The surface that this antibody is modelled to cover, on a C40 family peptidase from Arthrobacter, is a patchwork: exposed tryptophans and prolines, small residues along a helix, and loops whose backbone is open to hydrogen bonding. C40 peptidases are cysteine peptidases that typically cut bacterial cell-wall peptides. Nothing here was measured at the bench; structures and binding effects alike are computational predictions.

Target sequence: MAAAVSYARARVGAPYFYQWGGNGPRGYDCSGLVQQAFASGGISLPRTASAQFYAAQSHVPLSQAQFGDLVFWGEGAGIWHVAIYVGNNTVVNALNPSQGILEVNLANMSGMGALNPLAARF

Starting binder, an Fv with heavy and light variable domains: VH: QVQLVQSGAEVKKPGASVKVSCETSGYTFTRFPISWVRQAPGHGLEWMGWIRPLDGDTNYAQKLQGRVTMTTDTSTSTAYMELRSLRSDDTAVYYCARLVSIDMLLLYWGQGTLVTVSS VL: DIQMTQSPSSVSASVGDRVTITCRASQGILLDLAWFQHKPGKAPKLLIYAASYLDSGVPSRFSGSGSGTDFTLTISSLQPEDFATYYCQQGDSLLITFGQGTRLEIK

Modelled complex:
């Protein structure tokens, strides 16, 4: 978990950026960043966000999310965004082209639509 | 309720061009790529390419390079696919489909547009 | 490109039969596999995503399994509305590929 969060945090800001379809070395989309972050910690994840949700060994209520858990937007096949929980209601993620890769409090993401009620734990 | 509504059937002669529209609703148009898929009679599904509405970036199937152009109009939330230099083997039903962001999953589909190419 | 090979190309079956369709990827794709049902005159319909999870509203007689390179779609008790062509789609590559399709016909 710590290796994955460390990897993702090292991608915040220039020269790294959001790129749809990207999984490195500089441009990432949401699930591409997660895939590479977890690979740095020895965990192979699928490329797609929906598959990442279902690859987890356990799922917990979002209110019980812990450091290194994955947080999702949407449900089932409609899952469209994923982020790594870093504590204090905060995630690190590749968000969109204008905001790039950043840490952001979930309260500041309320305009993105419905959070999945479950976090994924590996 | 994500919807993709395509323009009507077209009949074209060889050598002509066709431009099929795909009007979207029920989501933020610039957030998700649009892919185009076709099916000729007696054949399976063939991916044609995708376009990213946010910046206009495209990726086309190699077989169609040079003949296809995909565009969008964000003011009307509409994607377009233009196929040029039509041949009879371009007769097919053409679908637009919305990808789930980074998932290469074609979750929502248009109703299809029949394009017939005949002399 | 990741090539997807389906087997069989067609199957003839009766209502109530159990049918199994396979899909093999040319390289490992973990769980990045979807199954679609396609009927003439209609758009393809998503059945299964992430290899084994049913889309909303899909009957429980459909199931998916597999990971890596080898995947299976199973219909446990065939119904009249299940006669269609079935496609797998890989989700691991930006160059989208489908299996060639499996046509399920009434016997």
């Amino acid at each position: 978990m710590a290796a994955a969060v460390s990897y993702a945090r090292a991608r915040v800001g220039a020269p790294y950026f959001y790129q749809w379809g990207g999984n490195g070395p500089r441009g990432y989309d949401c699930s591409g960043l997660v895939q590479q972050a977890f690979a740095s910690g020895g965990i192979s994840l699928p490329r797609t966000a929906s598959a990442q949700f279902y690859a987890a060994q356990s799922h917990v209520p979002l209110s019980q999310a812990q450091f290194g858990d994955l947080v999702f937007w949407g449900e089932g096949a409609g899952i469209w965004h994923v982020a790594i929980y870093v504590g204090n209601n905060t995630v690190v993620n590749a968000l969109n082209p204008s905001q790039g890769i950043l840490e952001v409090n979930l309260a500041n993401m309320s305009g993105m639509g419905a959070l999945n009620p479950l976090a994924a734990r590996f | 309720q994500v919807q993709l509504v395509q323009s009507g059937a077209e009949v074209k002669k060889p050598g002509a061009s066709v431009k099929v529209s795909c009007e979207t609703s029920g989501y933020t148009f610039t957030r998700f790529p649009i892919s185009w898929v076709r099916q000729a009679p007696g054949h399976g599904l063939e991916w044609m390419g995708w376009i990213r509405p946010l910046d206009g970036d495209t990726n086309y199937a190699q077989k169609l390079q040079g003949r296809v152009t995909m565009t969008t109009d964000t003011s009307t939330s509409t994607a377009y696919m233009e196929l040029r230099s039509l041949r009879s083997d371009d007769t097919a039903v053409y679908y637009c489909a919305r990808l789930v962001s980074i998932d290469m999953l074609l979750l929502y589909w248009g109703q299809g547009t029949l394009v017939t190419v005949s002399s | 490109d990741i090539q997807m090979t389906q087997s069989p190309s067609s199957v003839s079956a009766s209502v109530g039969d159990r049918v199994t369709i396979t899909c093999r990827a040319s390289q490992g794709i973990l769980l990045d596999l979807a199954w679609f049902q396609h009927k003439p005159g209609k758009a393809p319909k998503l059945l299964i995503y992430a290899a084994s999870y049913l889309d909303s509203g899909v009957p429980s007689r459909f199931s998916g399994s597999g990971s890596g390179t080898d995947f299976t779609l199973t219909i446990s008790s065939l119904q009249p509305e299940d006669f269609a062509t079935y496609y797998c789609q890989q989700g691991d590559s930006l160059l989208i590929t489908f299996g060639q399709g499996t046509r399920l016909e009434i016997k």

Residues are numbered sequentially along each chain as shown. On the target, the landmarks are W20 in a loop, W80 on a strand, the S44 to T48 loop, the helix from A49 to A55, and the loops around A77 and P97. The starting binder has no confidently predicted pose, so its own contacts can't be read. Each mutant is built on the incumbent, the best design so far.

The mutant with heavy-chain P33R (CDR-H1) and light-chain G91Y (CDR-L3) is predicted to lose affinity for the target. Both mutations replace a compact residue with a bulky one, R33 also bringing positive charge. Neither the old nor the new complex has a reliable pose, so the contacts can't explain the loss. The starting design remains the incumbent.

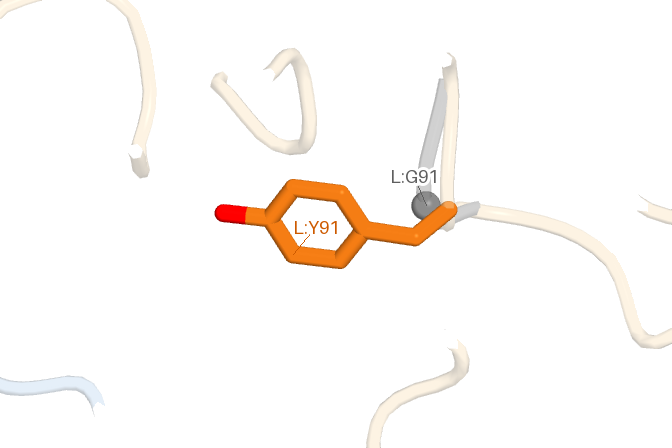
Light-chain G91Y in close-up, with the old side chain gray, the new one orange and target residues blue, though none is close enough to be drawn; the old binder is laid onto the new pose. These views use one predicted model apiece and draw its polar contacts as dashes; only those that persist from model to model count as bonds in the text.

Quick pass on heavy-chain L107R (CDR-H3) with light-chain D32L (CDR-L1): the pair seems, by prediction, to hurt binding. One mutation puts charge where there was a greasy side chain, and the other does the reverse. Again there is no trustworthy pose on either side, so the cause stays open, and the incumbent stands.

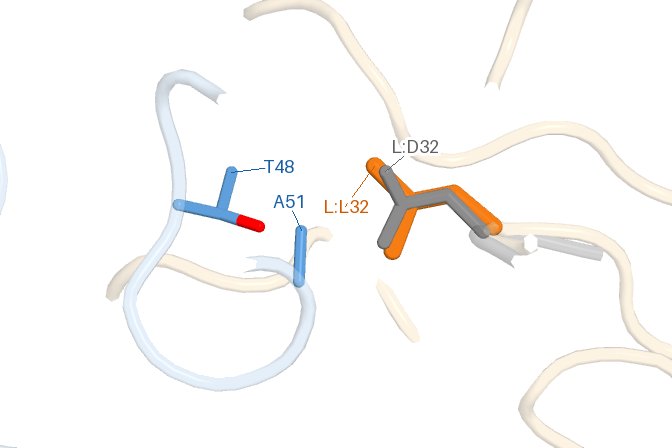
Light-chain D32L, the old binder laid onto the new pose, with target T48 and A51.

Next the binder carries heavy-chain I102P (CDR-H3) and light-chain L30Q (CDR-L1), and it is predicted to outperform the incumbent. A confident pose now appears. P102 sits against target D29 and C30, while the Q30 side chain hydrogen-bonds to S44 and to the backbone of L45 and rests on P46. A polar side chain plausibly suits that loop better than leucine, though the old contacts are unknown and the two mutations can't be separated. This mutant becomes the incumbent.

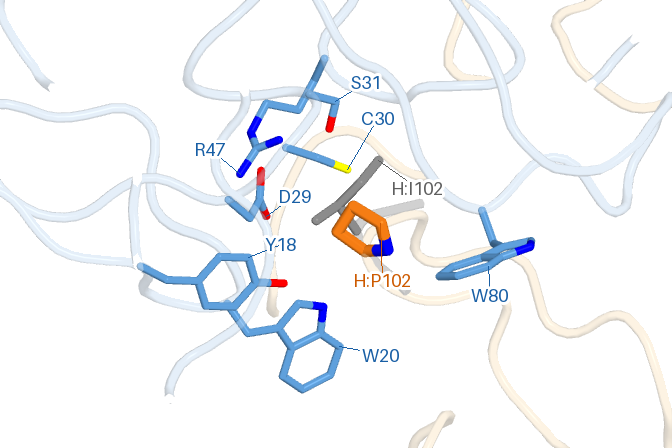
Heavy-chain I102P, with target residues including W20, D29, C30 and W80.

Here is the call for heavy-chain D103S with M104G, neighbors in CDR-H3: predicted binding is up, and by a wide margin. The contacts suggest no reason. D103 had hydrogen-bonded through its side chain to S50 and to the backbone of A49 and S50, and M104 had covered W20. S103 only grazes W20 and T48, G104 has no lasting contact, and nearby S101 loses a hydrogen bond to W20. Smaller side chains may let the loop settle more easily, but that is a guess. The pair is carried forward.

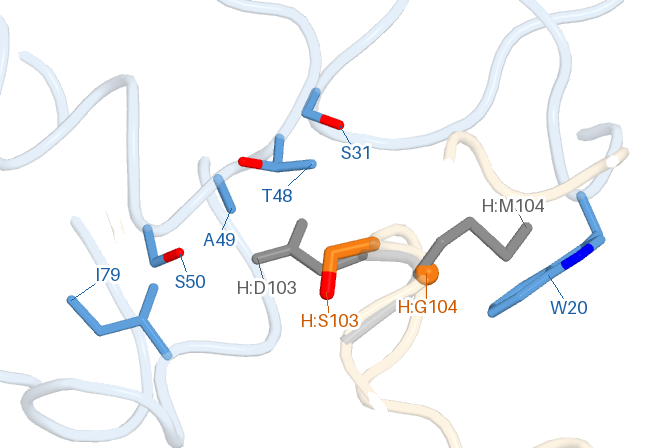
Heavy-chain D103S and M104G, with target residues including W20, T48, A49 and S50.

The binder is altered by light-chain L31F (CDR-L1) and D55I (CDR-L2), and its predicted grip on the target is badly loosened. Yet F31 touches more than L31 did, reaching P46, A51 and Y54 as well as A55, and residue 55 stays at the fringe of A77 either way. Y49 gains a hydrogen bond to the backbone of A77, while A50 lets go of Y54. These contacts don't account for so large a drop. Both mutations are dropped.

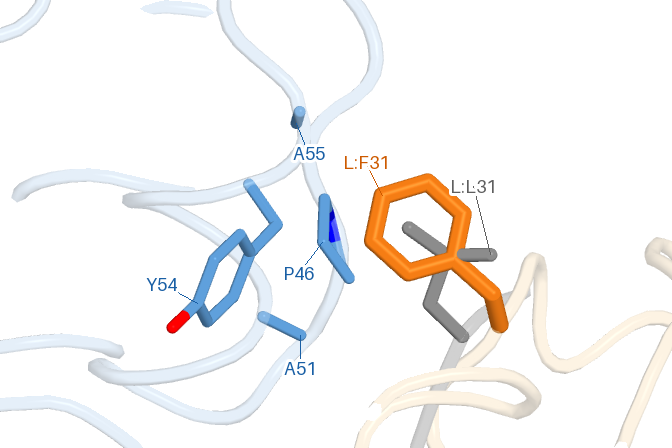
Light-chain L31F, with target P46, A51, Y54 and A55.

For heavy-chain S103F, in CDR-H3, the predicted affinity is at parity with the incumbent. The serine makes only glancing contact with W20 and T48, whereas the phenylalanine lies against G21 and R47. The extra aromatic surface apparently buys nothing, perhaps because its benefit is offset elsewhere. The incumbent keeps S103.

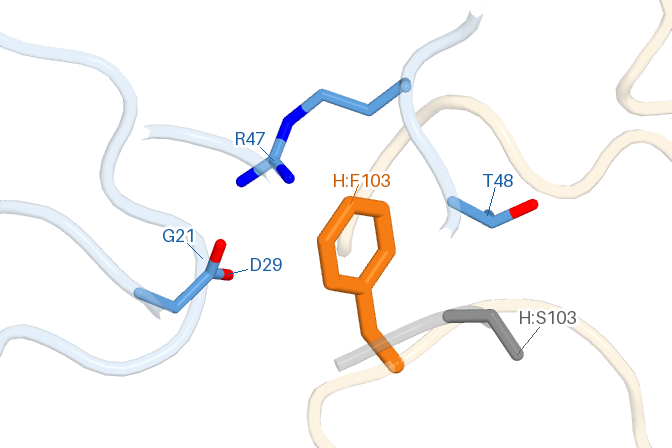
Heavy-chain S103F, with target G21, D29, R47 and T48.

The mutant with heavy-chain R52Y (CDR-H2) and light-chain D92K (CDR-L3) is predicted to gain affinity. R52 lay on W20; Y52 keeps that contact and adds P97, a good match for an aromatic ring. At position 92, both the old aspartate and the new lysine lie against R47, and since lysine and arginine are both positive, charge gives no obvious reason for a gain there. Y52 is the likelier contributor, but the pair was only tried together. Both are kept in the new incumbent.

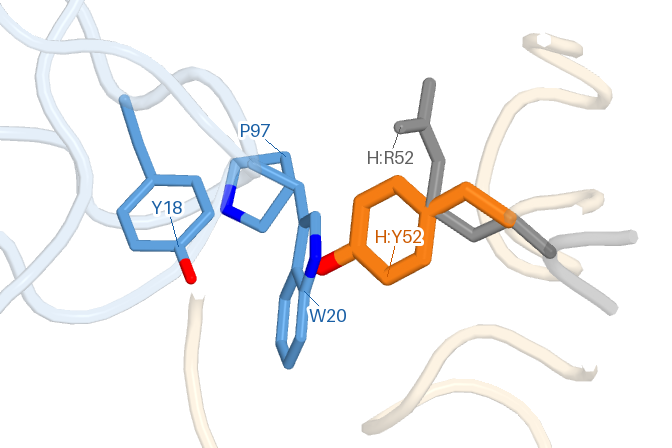
Heavy-chain R52Y, with target Y18, W20 and P97.

Quick pass on light-chain L95P, in CDR-L3: it seems binding-neutral in the predictions. Neither leucine nor proline has a steady contact with the target, which fits a position that matters little to the interface. The incumbent is unchanged.

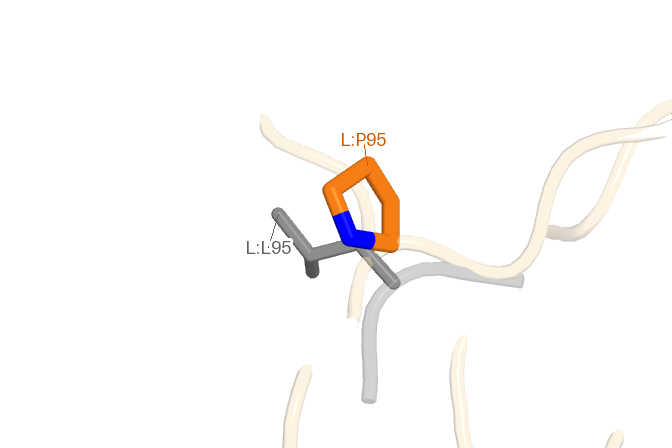
Light-chain L95P, with no target residue close enough to be drawn.

Now the binder carries heavy-chain P33V (CDR-H1) and P102I (CDR-H3), and it is predicted to underperform the incumbent. V33 still covers W20, as P33 did. I102 keeps W20 and D29 but loses C30, so trading proline for a branched side chain may fit less well there. Which mutation costs more can't be told, and both prolines stay.

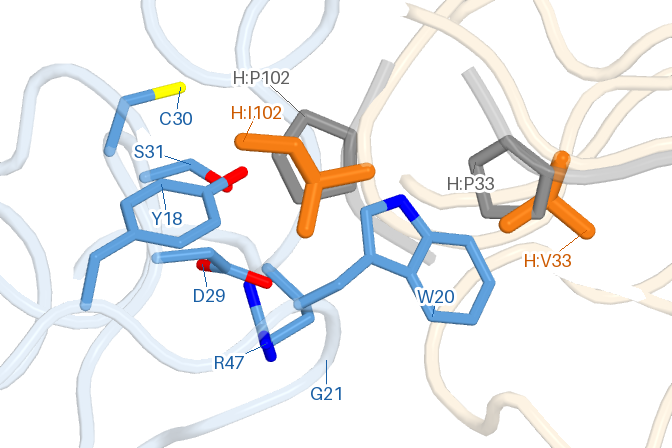
Heavy-chain P33V and P102I, with target residues including W20, D29 and C30.

Here is the call for heavy-chain P33Y (CDR-H1) with L105G (CDR-H3): predicted binding is sharply down. Y33 still lies on W20, but G105 has no side chain with which to replace the leucine's contact with A77. Elsewhere, L54 comes away from P97 and P102 from C30. Lost hydrophobic contact at A77 is a plausible part of the cost, though the pairing hides each mutation's share. The incumbent holds.

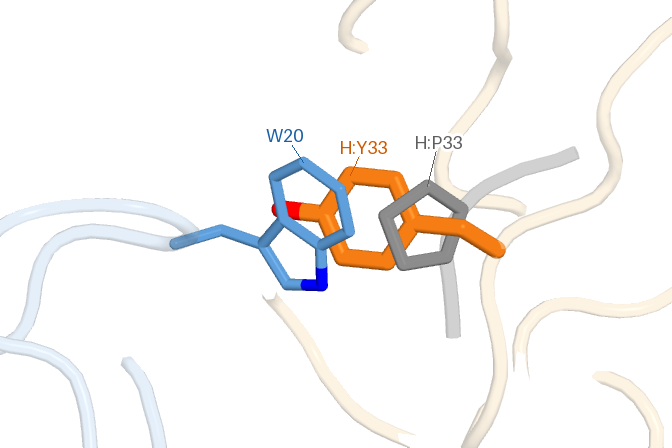
Heavy-chain P33Y, with target W20.

The binder is altered by heavy-chain F32L (CDR-H1) and S101P (CDR-H3), and its predicted grip is greatly loosened. F32 had covered W80, and L32 touches nothing steadily. S101 had also rested on W80, while P101 moves to W20. R31 gains M112 and V100 gains W80, but P102 leaves W20, light-chain Q30 loses its hydrogen bond to the backbone of L45, and light-chain A50 loses Y54. Losing an aromatic partner for W80 probably hurts, but S101P may matter as much. Neither is kept.

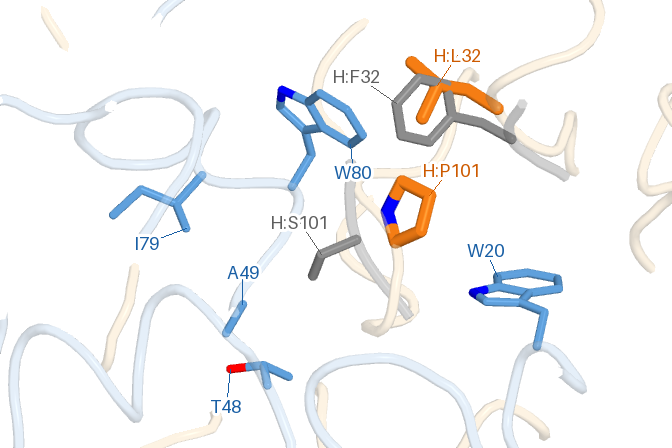
Heavy-chain F32L and S101P, with target residues including W20, A49 and W80.

For heavy-chain L54R, in CDR-H2, the predicted affinity is at parity. Both side chains lie against P97, and R54 adds a hydrogen bond to S98. The new bond may be paid for by the cost of burying or ordering a long charged side chain. L54 remains in the incumbent.

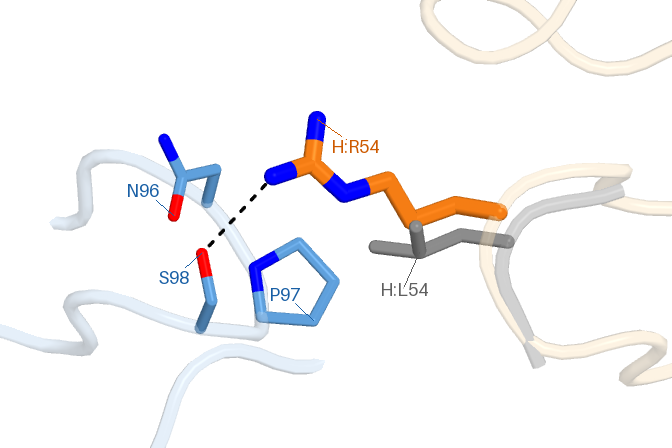
Heavy-chain L54R, with target N96, P97 and S98.

The mutant with light-chain D32F, in CDR-L1, is predicted to lose a great deal of affinity. In the incumbent, the D32 side chain hydrogen-bonds to T48 and to the backbone of R47 and T48, and it also lies against P46. Phenylalanine can't make those hydrogen bonds or offer a negative charge to R47, and the confident pose disappears. This mutation is alone, so the loss belongs to it. D32 stays.

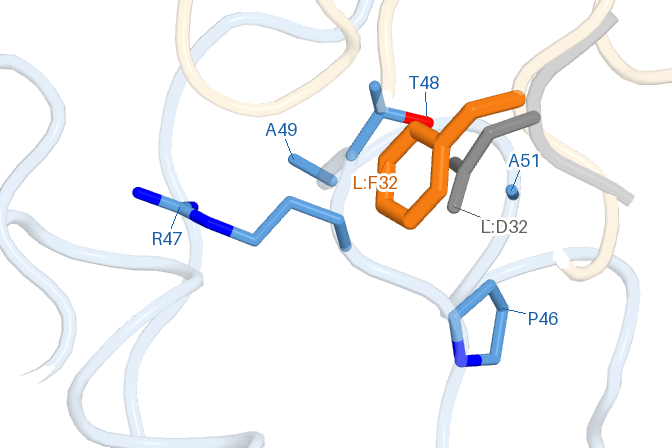
Light-chain D32F, laid onto the earlier design's pose, with target residues including P46, R47 and T48.

Quick pass on heavy-chain V100T with light-chain L94T, one in each chain's CDR3: together they seem to help binding, as predicted. T100 keeps V100's contact with G78 and adds W80; T94 stays on G21, as L94 did. Nearby, the side chain of heavy-chain S101 gains a hydrogen bond to the backbone of A49. Threonine's small, partly polar side chain may suit these mixed surroundings, but the credit is shared. Both threonines join the incumbent.

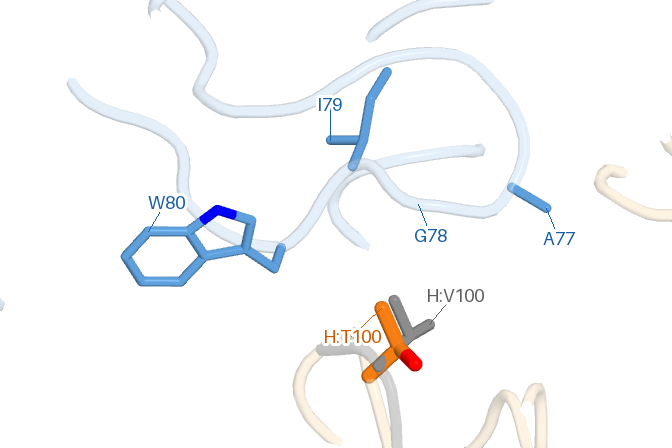
Heavy-chain V100T, with target A77, G78, I79 and W80.

The binder next carries heavy-chain L54P, in CDR-H2, and it is predicted to outperform the incumbent. P54 holds the same contact with P97. The changes lie elsewhere: the S101 side chain adds hydrogen bonds to S50 and to the backbone of I79, and P102 gains one from its own backbone to S31. In exchange, T100 leaves W80, P102 leaves D29, and light-chain A50 leaves Y54. A compact, rigid proline may suit P97 well, but how it would bring about the distant changes isn't clear. It becomes the incumbent.

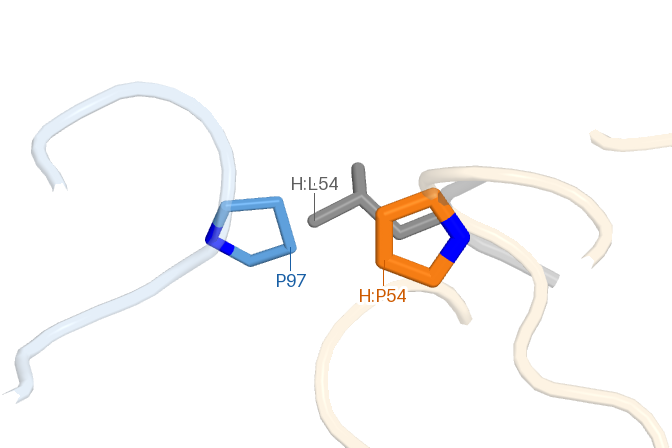
Heavy-chain L54P, with target P97.

Here is the call for heavy-chain P33L, in CDR-H1: predicted binding is far down. L33 still lies on W20, so the direct contact survives. Around it, F32 loses W20, Y52 loses Y18 and P54 loses P97, while P102 regains D29 and light-chain A50 regains Y54. Proline's rigidity may help hold this region in place, which leucine can't copy. The incumbent keeps P33.

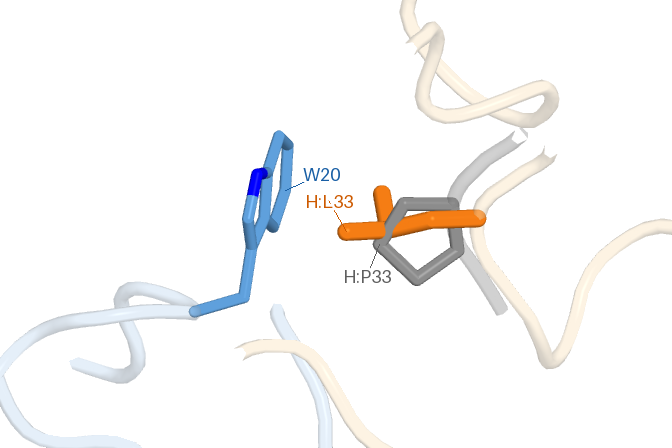
Heavy-chain P33L, with target W20.

The binder is altered by light-chain G91K and T94H, both in CDR-L3, and its predicted grip is greatly loosened. K91 hovers near W20, R47 and T48 without settling, where G91 only brushed R47 and T48; H94 stays on G21. On the heavy chain, F32 loses W20, P54 loses P97, and S101 loses its hydrogen bond to the backbone of A49, though P102 gains D29 and light-chain A50 gains Y54. Bulk at position 91 may crowd the interface, but H94 could share the blame. The incumbent is retained.

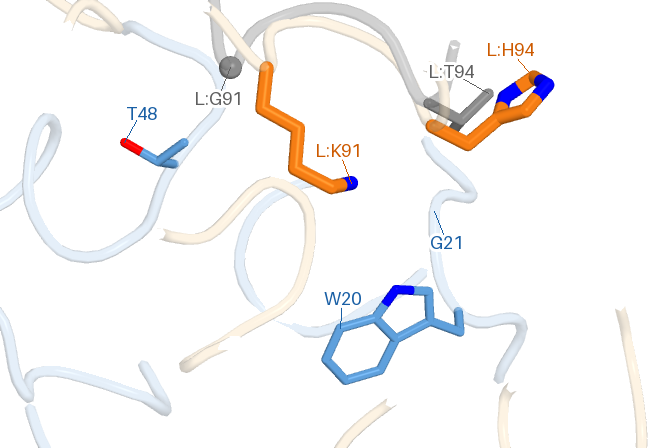
Light-chain G91K and T94H, with target W20, G21 and T48.

The overall best is therefore the mutant that took up heavy-chain L54P, predicted to be far better than the starting design and with a confident modelled interface. Whether it binds in reality is unknown.

Final binder: VH: QVQLVQSGAEVKKPGASVKVSCETSGYTFTRFPISWVRQAPGHGLEWMGWIYPPDGDTNYAQKLQGRVTMTTDTSTSTAYMELRSLRSDDTAVYYCARLTSPSGLLLYWGQGTLVTVSS VL: DIQMTQSPSSVSASVGDRVTITCRASQGIQLDLAWFQHKPGKAPKLLIYAASYLDSGVPSRFSGSGSGTDFTLTISSLQPEDFATYYCQQGKSTLITFGQGTRLEIK

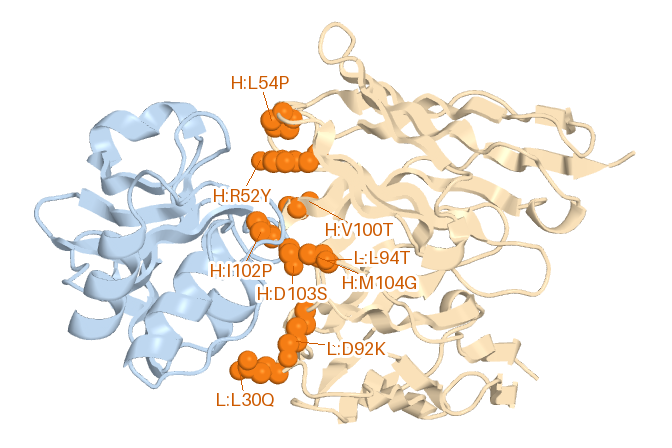
The whole final complex, target pale blue and binder pale orange, with the side chains that differ from the start as orange spheres.

What this target wants, as far as the predictions go, is a heavy chain that grips the tryptophans and a light chain that reads the S44 to T48 loop. Around W20, W80 and P97, they favor aromatic residues and prolines: F32, P33, W50, Y52 and P54. P33 deserves particular care, since arginine, valine, tyrosine and leucine all fare worse there, although only leucine was tried alone. At position 54, proline is favored, and arginine merely matches leucine.

In CDR-H3, the predictions favor a small polar S101, whose side chain hydrogen-bonds to S50 and to the backbone of A49, S50 and I79, followed by P102, close to C30 and W80. Isoleucine at 102 goes with weaker predicted binding in both comparisons, each time alongside another mutation. S103 and G104 came in together with a large gain, but a phenylalanine at 103 does no harm. L105 and L107 both meet A77, so greasy side chains look sensible there; glycine at 105 and arginine at 107 each appear in losing pairs.

On the light chain, D32 is the clearest requirement: a short acidic side chain that hydrogen-bonds to T48 and the backbone beside it. Phenylalanine alone ruins the prediction, and leucine does poorly in a pair. Q30 supports the same loop with a polar side chain. Position 91 is best left as glycine, since tyrosine and lysine both appear in losing pairs, while position 95 seems free to vary. The broader caution is that added contact is no guarantee: F31 and F103 both touch more of the target, yet neither mutant is predicted to improve binding.